The binder covered a mostly helical surface of a YdhG-like domain-containing protein from Vibrio, where a patch of leucines and isoleucines lay beside arginines and acidic side chains.

Target sequence: MQYDLDVRSDHKTLFLLIRRILIEDFKLLETRKQRITSYSTPNGGVCHMRTTKSGVDIGFLKGIHMIDTYNKLTGTGKVMRVLSIKDAELKIIIHYLSQAIKISTTTR

Starting antibody Fv: VH: QVQLVQSGAEVKKPGASVKVSCKASGYSDTVNYVHWVRQAPGQGLEWMGRILDGLRIDKYAPRLQDRVTMTRDTSTSTVYMELSSLRSEDTAVYYCARDSIVEDLYLYYWGQGTTVTVSS VL: DVVMTQSPLSLPVTLGQPASISCKSSQSFNKGNHFITYNWFQQRPGQSPRRLIYEVSNRASGVPDRFSGSGSGTDFTLKISRVEAEDVGVYYCMQSFGAAYTFGQGTRLEIK

Modelled complex:
């Protein structure tokens, strides 16, 4: 599974830090899939996460509805947007996570 | 190895405040959860709260939330715990404890403890 | 708040004999975040606490294999298969799932 690669990555510390924020602070349910790790509420999926060569990527399933305050979201898909993280810039990370969770709790 | 070094013992009067420091040493570290746990004489352990970076996701024990503040100075790898409106029942040894994110473990590294005595 | 209740609170043990400490939580936390629910700590005389067991049954690094944890639901147990002199101290269970982390009252283990 992709999770097994993520915990062996050069970026495992950042991955595990963000993972703990998602699970402990935002209370998301973790589902480990073969190619990615997913995070959800009872209302549905919120985001995916995996490591890359340069950091950690968080894919927001309803990313089109998010306000890209720091110009950090990428992606050309219809609804999904990606935040690529190289450092533990918690203010930025929590800004985007909080939006994604708020969007999901409004049942859209 | 990671070591957590806390500030020295303090004697305070009721109604005062105390600020205890906890400095990580032994390696350069990423942002991490730091907890404070206290132990009154002859008593068990009481979790006071934790801080990640002074952000809204910090958590304090409900009984203490009106009196405790935790802050972080990342430039010195130091976390502070301030407890205000001290009472005699706040007399305790105050420990800082840090998670091991790499090991995915809670309260893994512990400071040596700081004795705070509140007496009139 | 989640209350963690330990028994016994005092545990005199003959050297080389087994020891068992029970911990009960006031609430069950059997959800998908089971990695962060139940832990055991040891505090030797005059020392800071140290972690023994995480996630119910996993030994922390450097913890001898004579220590084992088990349990489910609200009932958890720490066992020491053969008590050694260095095991003297106070043992605490802790839950880390709730809004506030809570410890049991502690079990004082002594050699009789």
């Amino acid at each position: 599974m992709q999770y097994d690669l993520d915990v062996r990555s050069d970026h495992k510390t950042l991955f595990l830090l963000i993972r703990r924020i998602l699970i402990e602070d935002f209370k998301l349910l973790e589902t480990r899939k073969q190619r990615i790790t997913s995070y959800s509420t009872p209302n549905g999926g919120v985001c995916h996460m995996r490591t890359t060569k340069s950091g950690v990527d968080i894919g927001f399933l309803k990313g089109i509805h998010m306000i890209d305050t720091y110009n950090k979201l990428t992606g050309t898909g219809k609804v999904m947007r990606v935040l690529s993280i190289k450092d533990a810039e918690l203010k930025i990370i929590i800004h985007y996570l909080s939006q994604a969770i708020k969007i999901s709790t409004t049942t859209r | 190895q990671v070591q957590l070094v806390q500030s020295g013992a303090e004697v305070k009067k009721p109604g005062a405040s105390v600020k205890v420091s906890c400095k990580a040493s032994g390696y350069s570290d990423t942002v991490n959860y730091v907890h404070w746990v206290r132990q009154a004489p002859g008593q068990g352990l009481e979790w006071m709260g934790r801080i990640l970076d002074g952000l809204r996701i910090d958590k304090y024990a409900p009984r203490l939330q009106d009196r405790v503040t935790m802050t972080r100075d990342t430039s010195t790898s130091t976390v502070y715990m301030e407890l205000s409106s001290l009472r005699s029942e706040d007399t305790a040894v105050y420990y800082c404890a840090r998670d091991s994110i790499v090991e995915d473990l809670y309260l893994y590294y512990w400071g040596q403890g700081t004795t705070v005595t509140v007496s009139s | 708040d989640v209350v963690m209740t330990q028994s016994p609170l005092s545990l005199p043990v003959t050297l080389g004999q087994p020891a068992s400490i029970s911990c009960k939580s006031s609430q069950s936390f059997n959800k998908g975040n089971h990695f962060i629910t139940y832990n055991w700590f040891q505090q030797r005389p005059g020392q800071s606490p140290r972690r023994l067991i995480y996630e119910v049954s996993n030994r922390a690094s450097g913890v001898p294999d004579r220590f084992s944890g088990s349990g489910s639901g609200t009932d958890f147990t720490l066992k020491i298969s053969r008590v050694e002199a260095e095991d003297v101290g106070v043992y605490y269970c802790m839950q880390s799932f709730g809004a506030a982390y809570t410890f049991g009252q502690g079990t004082r283990l002594e050699i009789k």

All structures and binding effects described here were computed, and they would need confirming by experiment. Binder residues are labelled VH or VL and numbered sequentially along each chain, without an antibody numbering scheme.

## Mutant 1: VH I101V

The predicted affinity of VH I101V was lower than that of the starting design, which served as the parent sequence. In CDR-H3, VH Ile101 had rested against target Leu16, Leu17 and Arg20. Valine, one carbon smaller, kept both leucines but met target Thr13 in place of Arg20. The longer reach of isoleucine probably fitted this helix better.

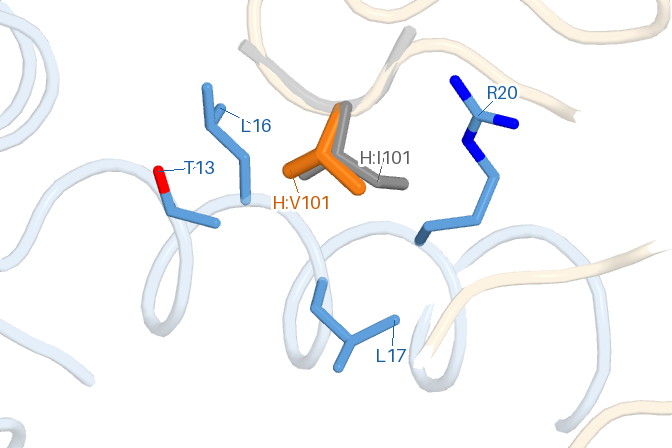
VH I101V with target Thr13, Leu16, Leu17 and Arg20, showing the old side chain in gray, the new one in orange and the target residues in blue. The close-ups each come from a single predicted structure, whose polar contacts are dashed; the text goes by what most predictions agree on, which may be fewer bonds.

## Mutant 2: VH L52V

Built from the parent sequence, VH L52V was modelled as the weaker binder. VH Leu52 in CDR-H2 had spanned target Ile21 and Leu90, whereas the shorter valine only grazed Leu90. Neighbouring VH Asp53 also lost its contact with that leucine. Hydrophobicity without sufficient length was apparently not enough here.

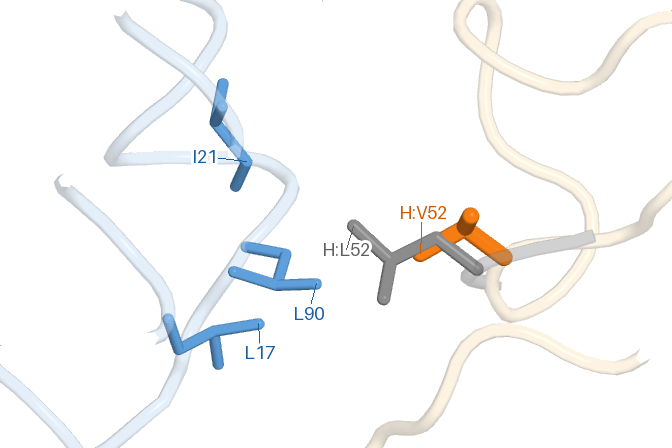
VH L52V beside target Leu17, Ile21 and Leu90.

## Mutant 3: VH I101W

VH I101W left the Fv a far weaker binder in the prediction. The complex could not be modelled reliably, so no new contacts could be read. The indole ring may have been too bulky for the space that isoleucine had filled against target Leu16, Leu17 and Arg20.

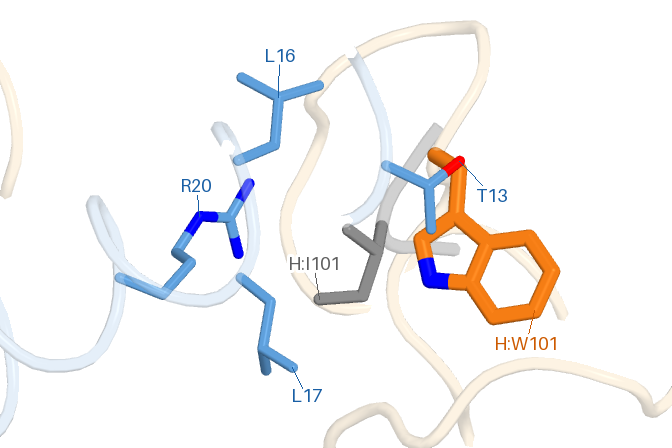
VH I101W with target Thr13, Leu16, Leu17 and Arg20.

## Mutant 4: VH L52I, D99P and Y106E

Carrying VH L52I, D99P and Y106E, the binder was severely impaired in computed binding relative to the parent sequence. Its placement became uncertain. In the parent, VH Asp99 had formed a salt bridge with target Arg20, while VH Tyr106 lay against that arginine and hydrogen-bonded to target Glu24.

Proline removed the bridging charge, glutamate could have repelled target Glu24, and isoleucine altered the shape facing target Ile21 and Leu90. The loss could not be assigned to any one replacement.

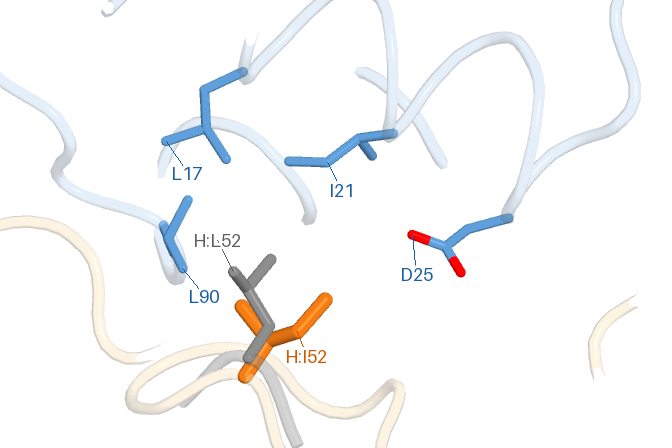
VH L52I, laid onto the parent's pose, with target Leu17, Ile21, Asp25 and Leu90.

## Mutant 5: VH I57A

Compared with the parent sequence, VH I57A had a lower expected affinity. VH Ile57 in CDR-H2 had touched target Ile21, Asp25 and Ile94, and alanine retained only Asp25. Losing nonpolar contact with the target isoleucines was the likely cost.

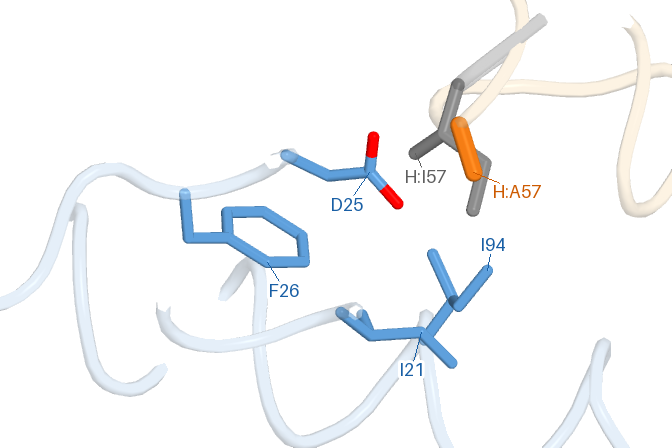
VH I57A near target Ile21, Asp25, Phe26 and Ile94.

## Mutant 6: VH D53S, VH I57N and VL F97S

This mutant added VH D53S, VH I57N and VL F97S to the parent sequence and was predicted to be the weaker binder. VH Asn57 gained a hydrogen bond to target Asp25 but gave up target Ile21 and Ile94. VH Ser53 kept the aspartate's contact with target Leu90, and VL Ser97 lost the phenylalanine's faint touch on target Lys27. The resemblance to VH I57A pointed to lost hydrophobic contact, although the replacements were not separated.

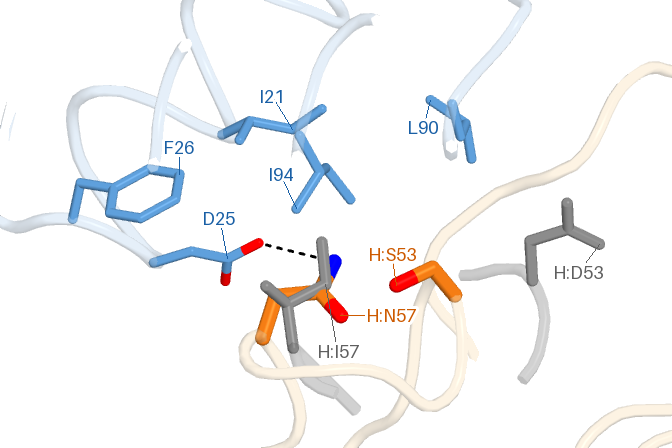
VH I57N and VH D53S with target Ile21, Asp25, Phe26, Leu90 and Ile94.

## Mutant 7: VH N32T, VH L55A and VL F35E

VH N32T, VH L55A and VL F35E left the Fv about as good a predicted binder as before, and they were not kept. VH position 32 made no lasting target contact with either side chain. VH Leu55 had only brushed target Lys91, and VL Phe35 had leaned on target Arg32. Both contacts disappeared, suggesting that neither was essential.

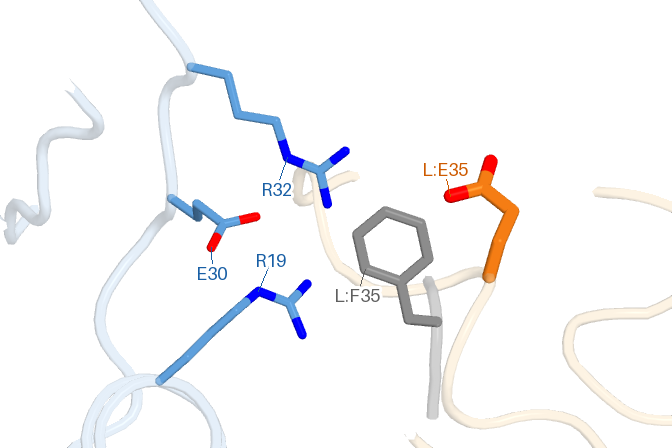
VL F35E with target Arg19, Glu30 and Arg32.

## Mutant 8: VH L52F, VH I101V and VL G32S

With VH L52F, VH I101V and VL G32S, modelled binding was greatly impaired relative to the parent sequence. No dependable bound arrangement emerged. VH I101V had already been unfavourable alone, and VL Gly32 had made no consistent contact. Phenylalanine at VH 52 may have added crowding against target Ile21 and Leu90, but it was not tested separately.

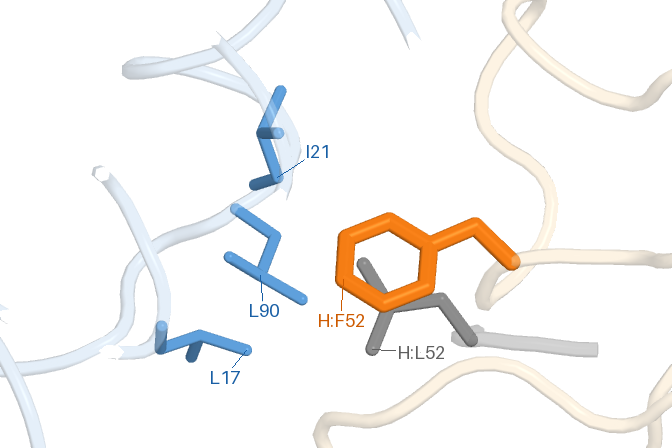
VH L52F beside target Leu17, Ile21 and Leu90.

## Mutant 9: VH L105E

The computed affinity of VH L105E was about the same as that of the parent sequence, which was retained. Leucine and glutamate alike only skimmed target Arg20 from this CDR-H3 position. The added negative charge formed no salt bridge, which may explain why it brought no gain.

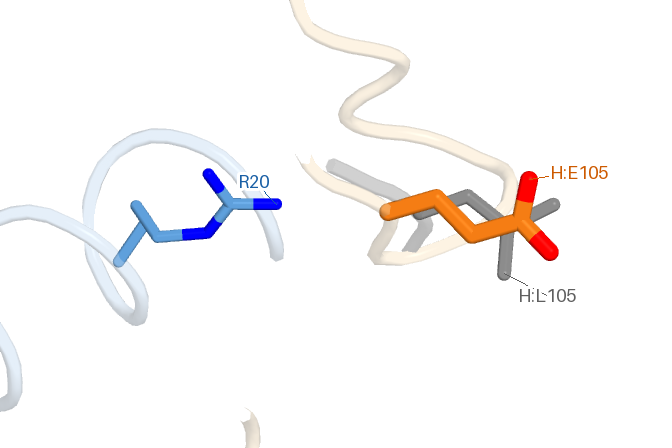
VH L105E next to target Arg20.

## Mutant 10: VH T30Q

VH T30Q, made from the parent sequence, was predicted to be neither clearly stronger nor weaker and was set aside. VH Thr30 in CDR-H1 had sat against target Thr13, while glutamine found no stable partner. That contact seemed to contribute little.

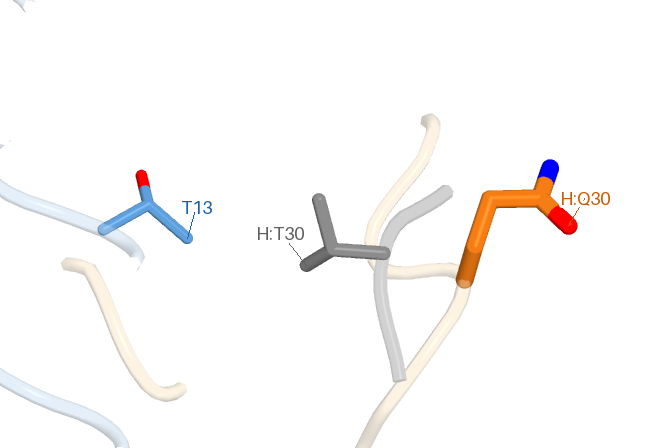
VH T30Q next to target Thr13.

## Mutant 11: VH Y33R

VH Y33R made the Fv a much weaker binder in the model. VH Tyr33 in CDR-H1 had done two jobs, lying against target Arg20 and hydrogen-bonding to target Asp25. The mutant could not be placed with confidence. Arginine might have complemented the aspartate, but it removed the ring and would have brought positive charge close to target Arg20.

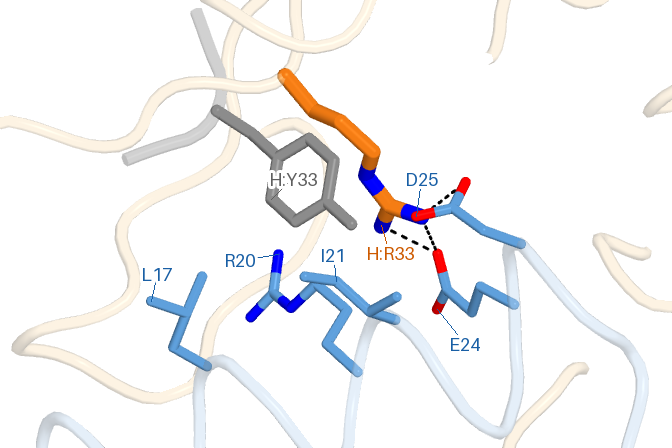
VH Y33R with target Leu17, Arg20, Ile21, Glu24 and Asp25.

## Mutant 12: VH Y33G

Carrying VH Y33G, the binder was heavily impaired in predicted binding against the parent sequence. The bound geometry was again unresolved. Glycine offered no side chain to target Arg20 or Asp25 and introduced no charge, so loss of the tyrosine itself was the simplest explanation for both results at this position.

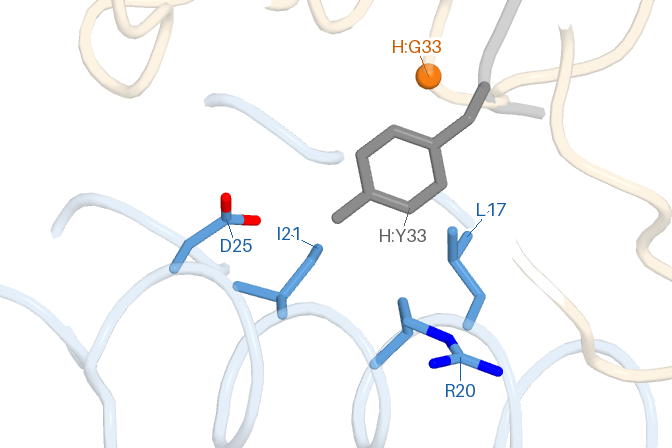
VH Y33G with target Leu17, Arg20, Ile21 and Asp25.

## Mutant 13: VH I57W

The expected affinity of VH I57W was far below that of the parent sequence. There was no trustworthy complex to inspect, but tryptophan plausibly overfilled the site that isoleucine had occupied among target Ile21, Asp25 and Ile94. Together with the alanine mutant, this suggested a preference for intermediate size.

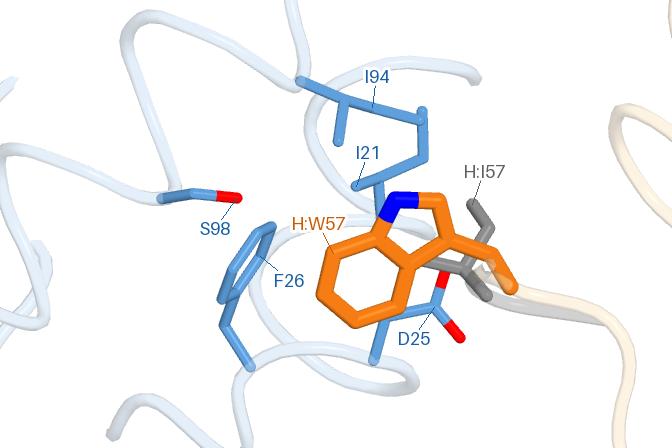
VH I57W among target Ile21, Asp25, Phe26, Ile94 and Ser98.

## Mutant 14: VH D104Q

VH D104Q was built from the parent sequence and was computed to be the stronger binder. VH Asp104 in CDR-H3 had formed salt bridges with target Arg19 and Arg20. Glutamine instead hydrogen-bonded to Arg19 and reached target Leu16.

Surface salt bridges can yield little net benefit, because charged groups must shed water to form them. The longer, neutral side chain may have paid less of that cost while adding nonpolar contact. This mutant became the parent sequence.

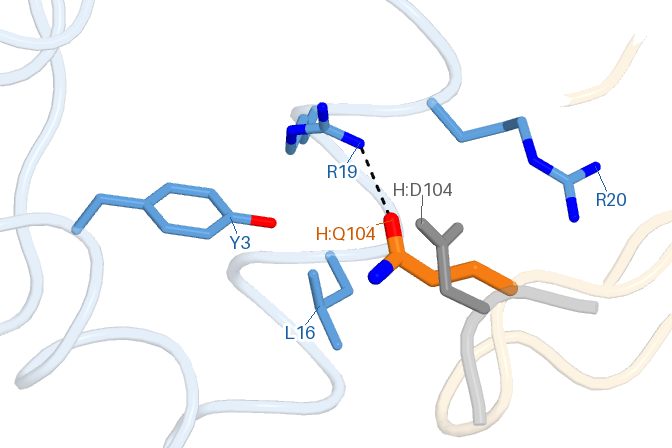
VH D104Q with target Tyr3, Leu16, Arg19 and Arg20.

## Mutant 15: VH I57L, VH L105T and VL A100L

VH I57L, VH L105T and VL A100L left the Fv a stronger predicted binder than the new parent sequence, and all three were kept. VH Leu57 preserved the contacts with target Ile21, Asp25 and Ile94. At VH 105, a glancing touch on target Arg20 became a backbone hydrogen bond. VL Leu100, like the alanine before it, had no regular target partner.

Elsewhere, VH Lys59 no longer sat near the like-charged target Lys27, and VL Asn33 lost contact with target Glu30. The new hydrogen bond and reduced repulsion could both have helped, but no single replacement could be credited.

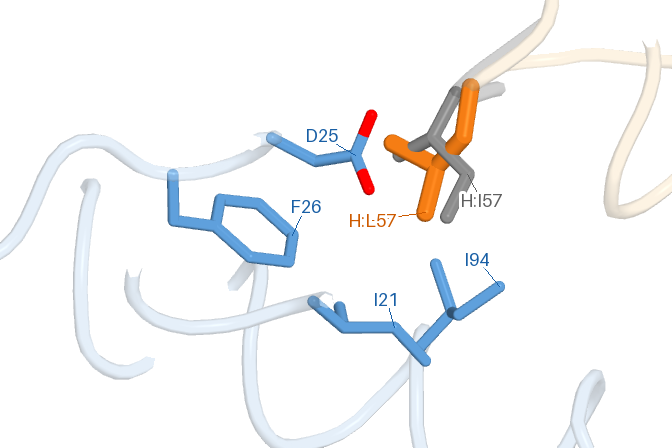
VH I57L with target Ile21, Asp25, Phe26 and Ile94.

## Final design

The best design combined VH I57L, D104Q and L105T with VL A100L. It was predicted to bind far better than the start, with moderate confidence in the modelled interface.

Final sequence: VH: QVQLVQSGAEVKKPGASVKVSCKASGYSDTVNYVHWVRQAPGQGLEWMGRILDGLRLDKYAPRLQDRVTMTRDTSTSTVYMELSSLRSEDTAVYYCARDSIVEQTYLYYWGQGTTVTVSS VL: DVVMTQSPLSLPVTLGQPASISCKSSQSFNKGNHFITYNWFQQRPGQSPRRLIYEVSNRASGVPDRFSGSGSGTDFTLKISRVEAEDVGVYYCMQSFGALYTFGQGTRLEIK

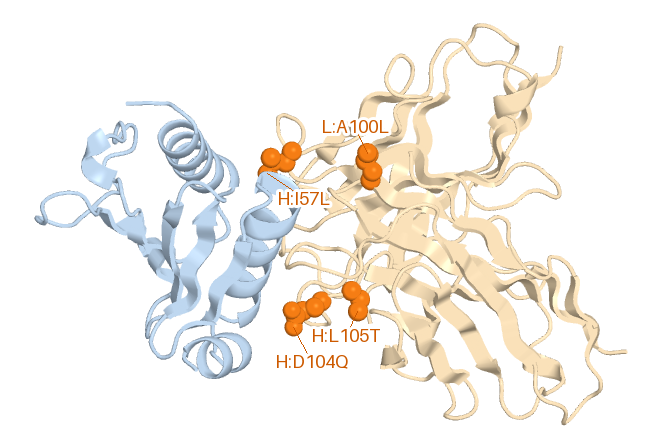
The final complex, with the target in pale blue, the binder in pale orange and side chains that differ from the start as orange spheres.

## What the predictions favored

The target's hydrophobic patch was best served by medium-sized aliphatic side chains: VH Leu52 against target Ile21 and Leu90, leucine or isoleucine at VH 57 against target Ile21 and Ile94, and VH Ile101 against target Leu16 and Leu17.

On the charged side, the predictions favored VH Tyr33 between target Arg20 and Asp25, and neutral glutamine over aspartate at VH 104. The final model also paired VH Asp99 with target Arg20 and VH Arg50 with target Glu24 and Asp25, with VH Thr105 and Tyr106 meeting Arg20 as well, although their individual contributions were not isolated. VH 30 and VL 35 appeared more tolerant.

The changes to avoid were losing the tyrosine at VH 33, shortening the side chains at VH 52, 57 or 101, and placing tryptophan at VH 57 or 101. Combined mutants also cautioned, less directly, against an aromatic ring at VH 52 and a polar side chain at VH 57.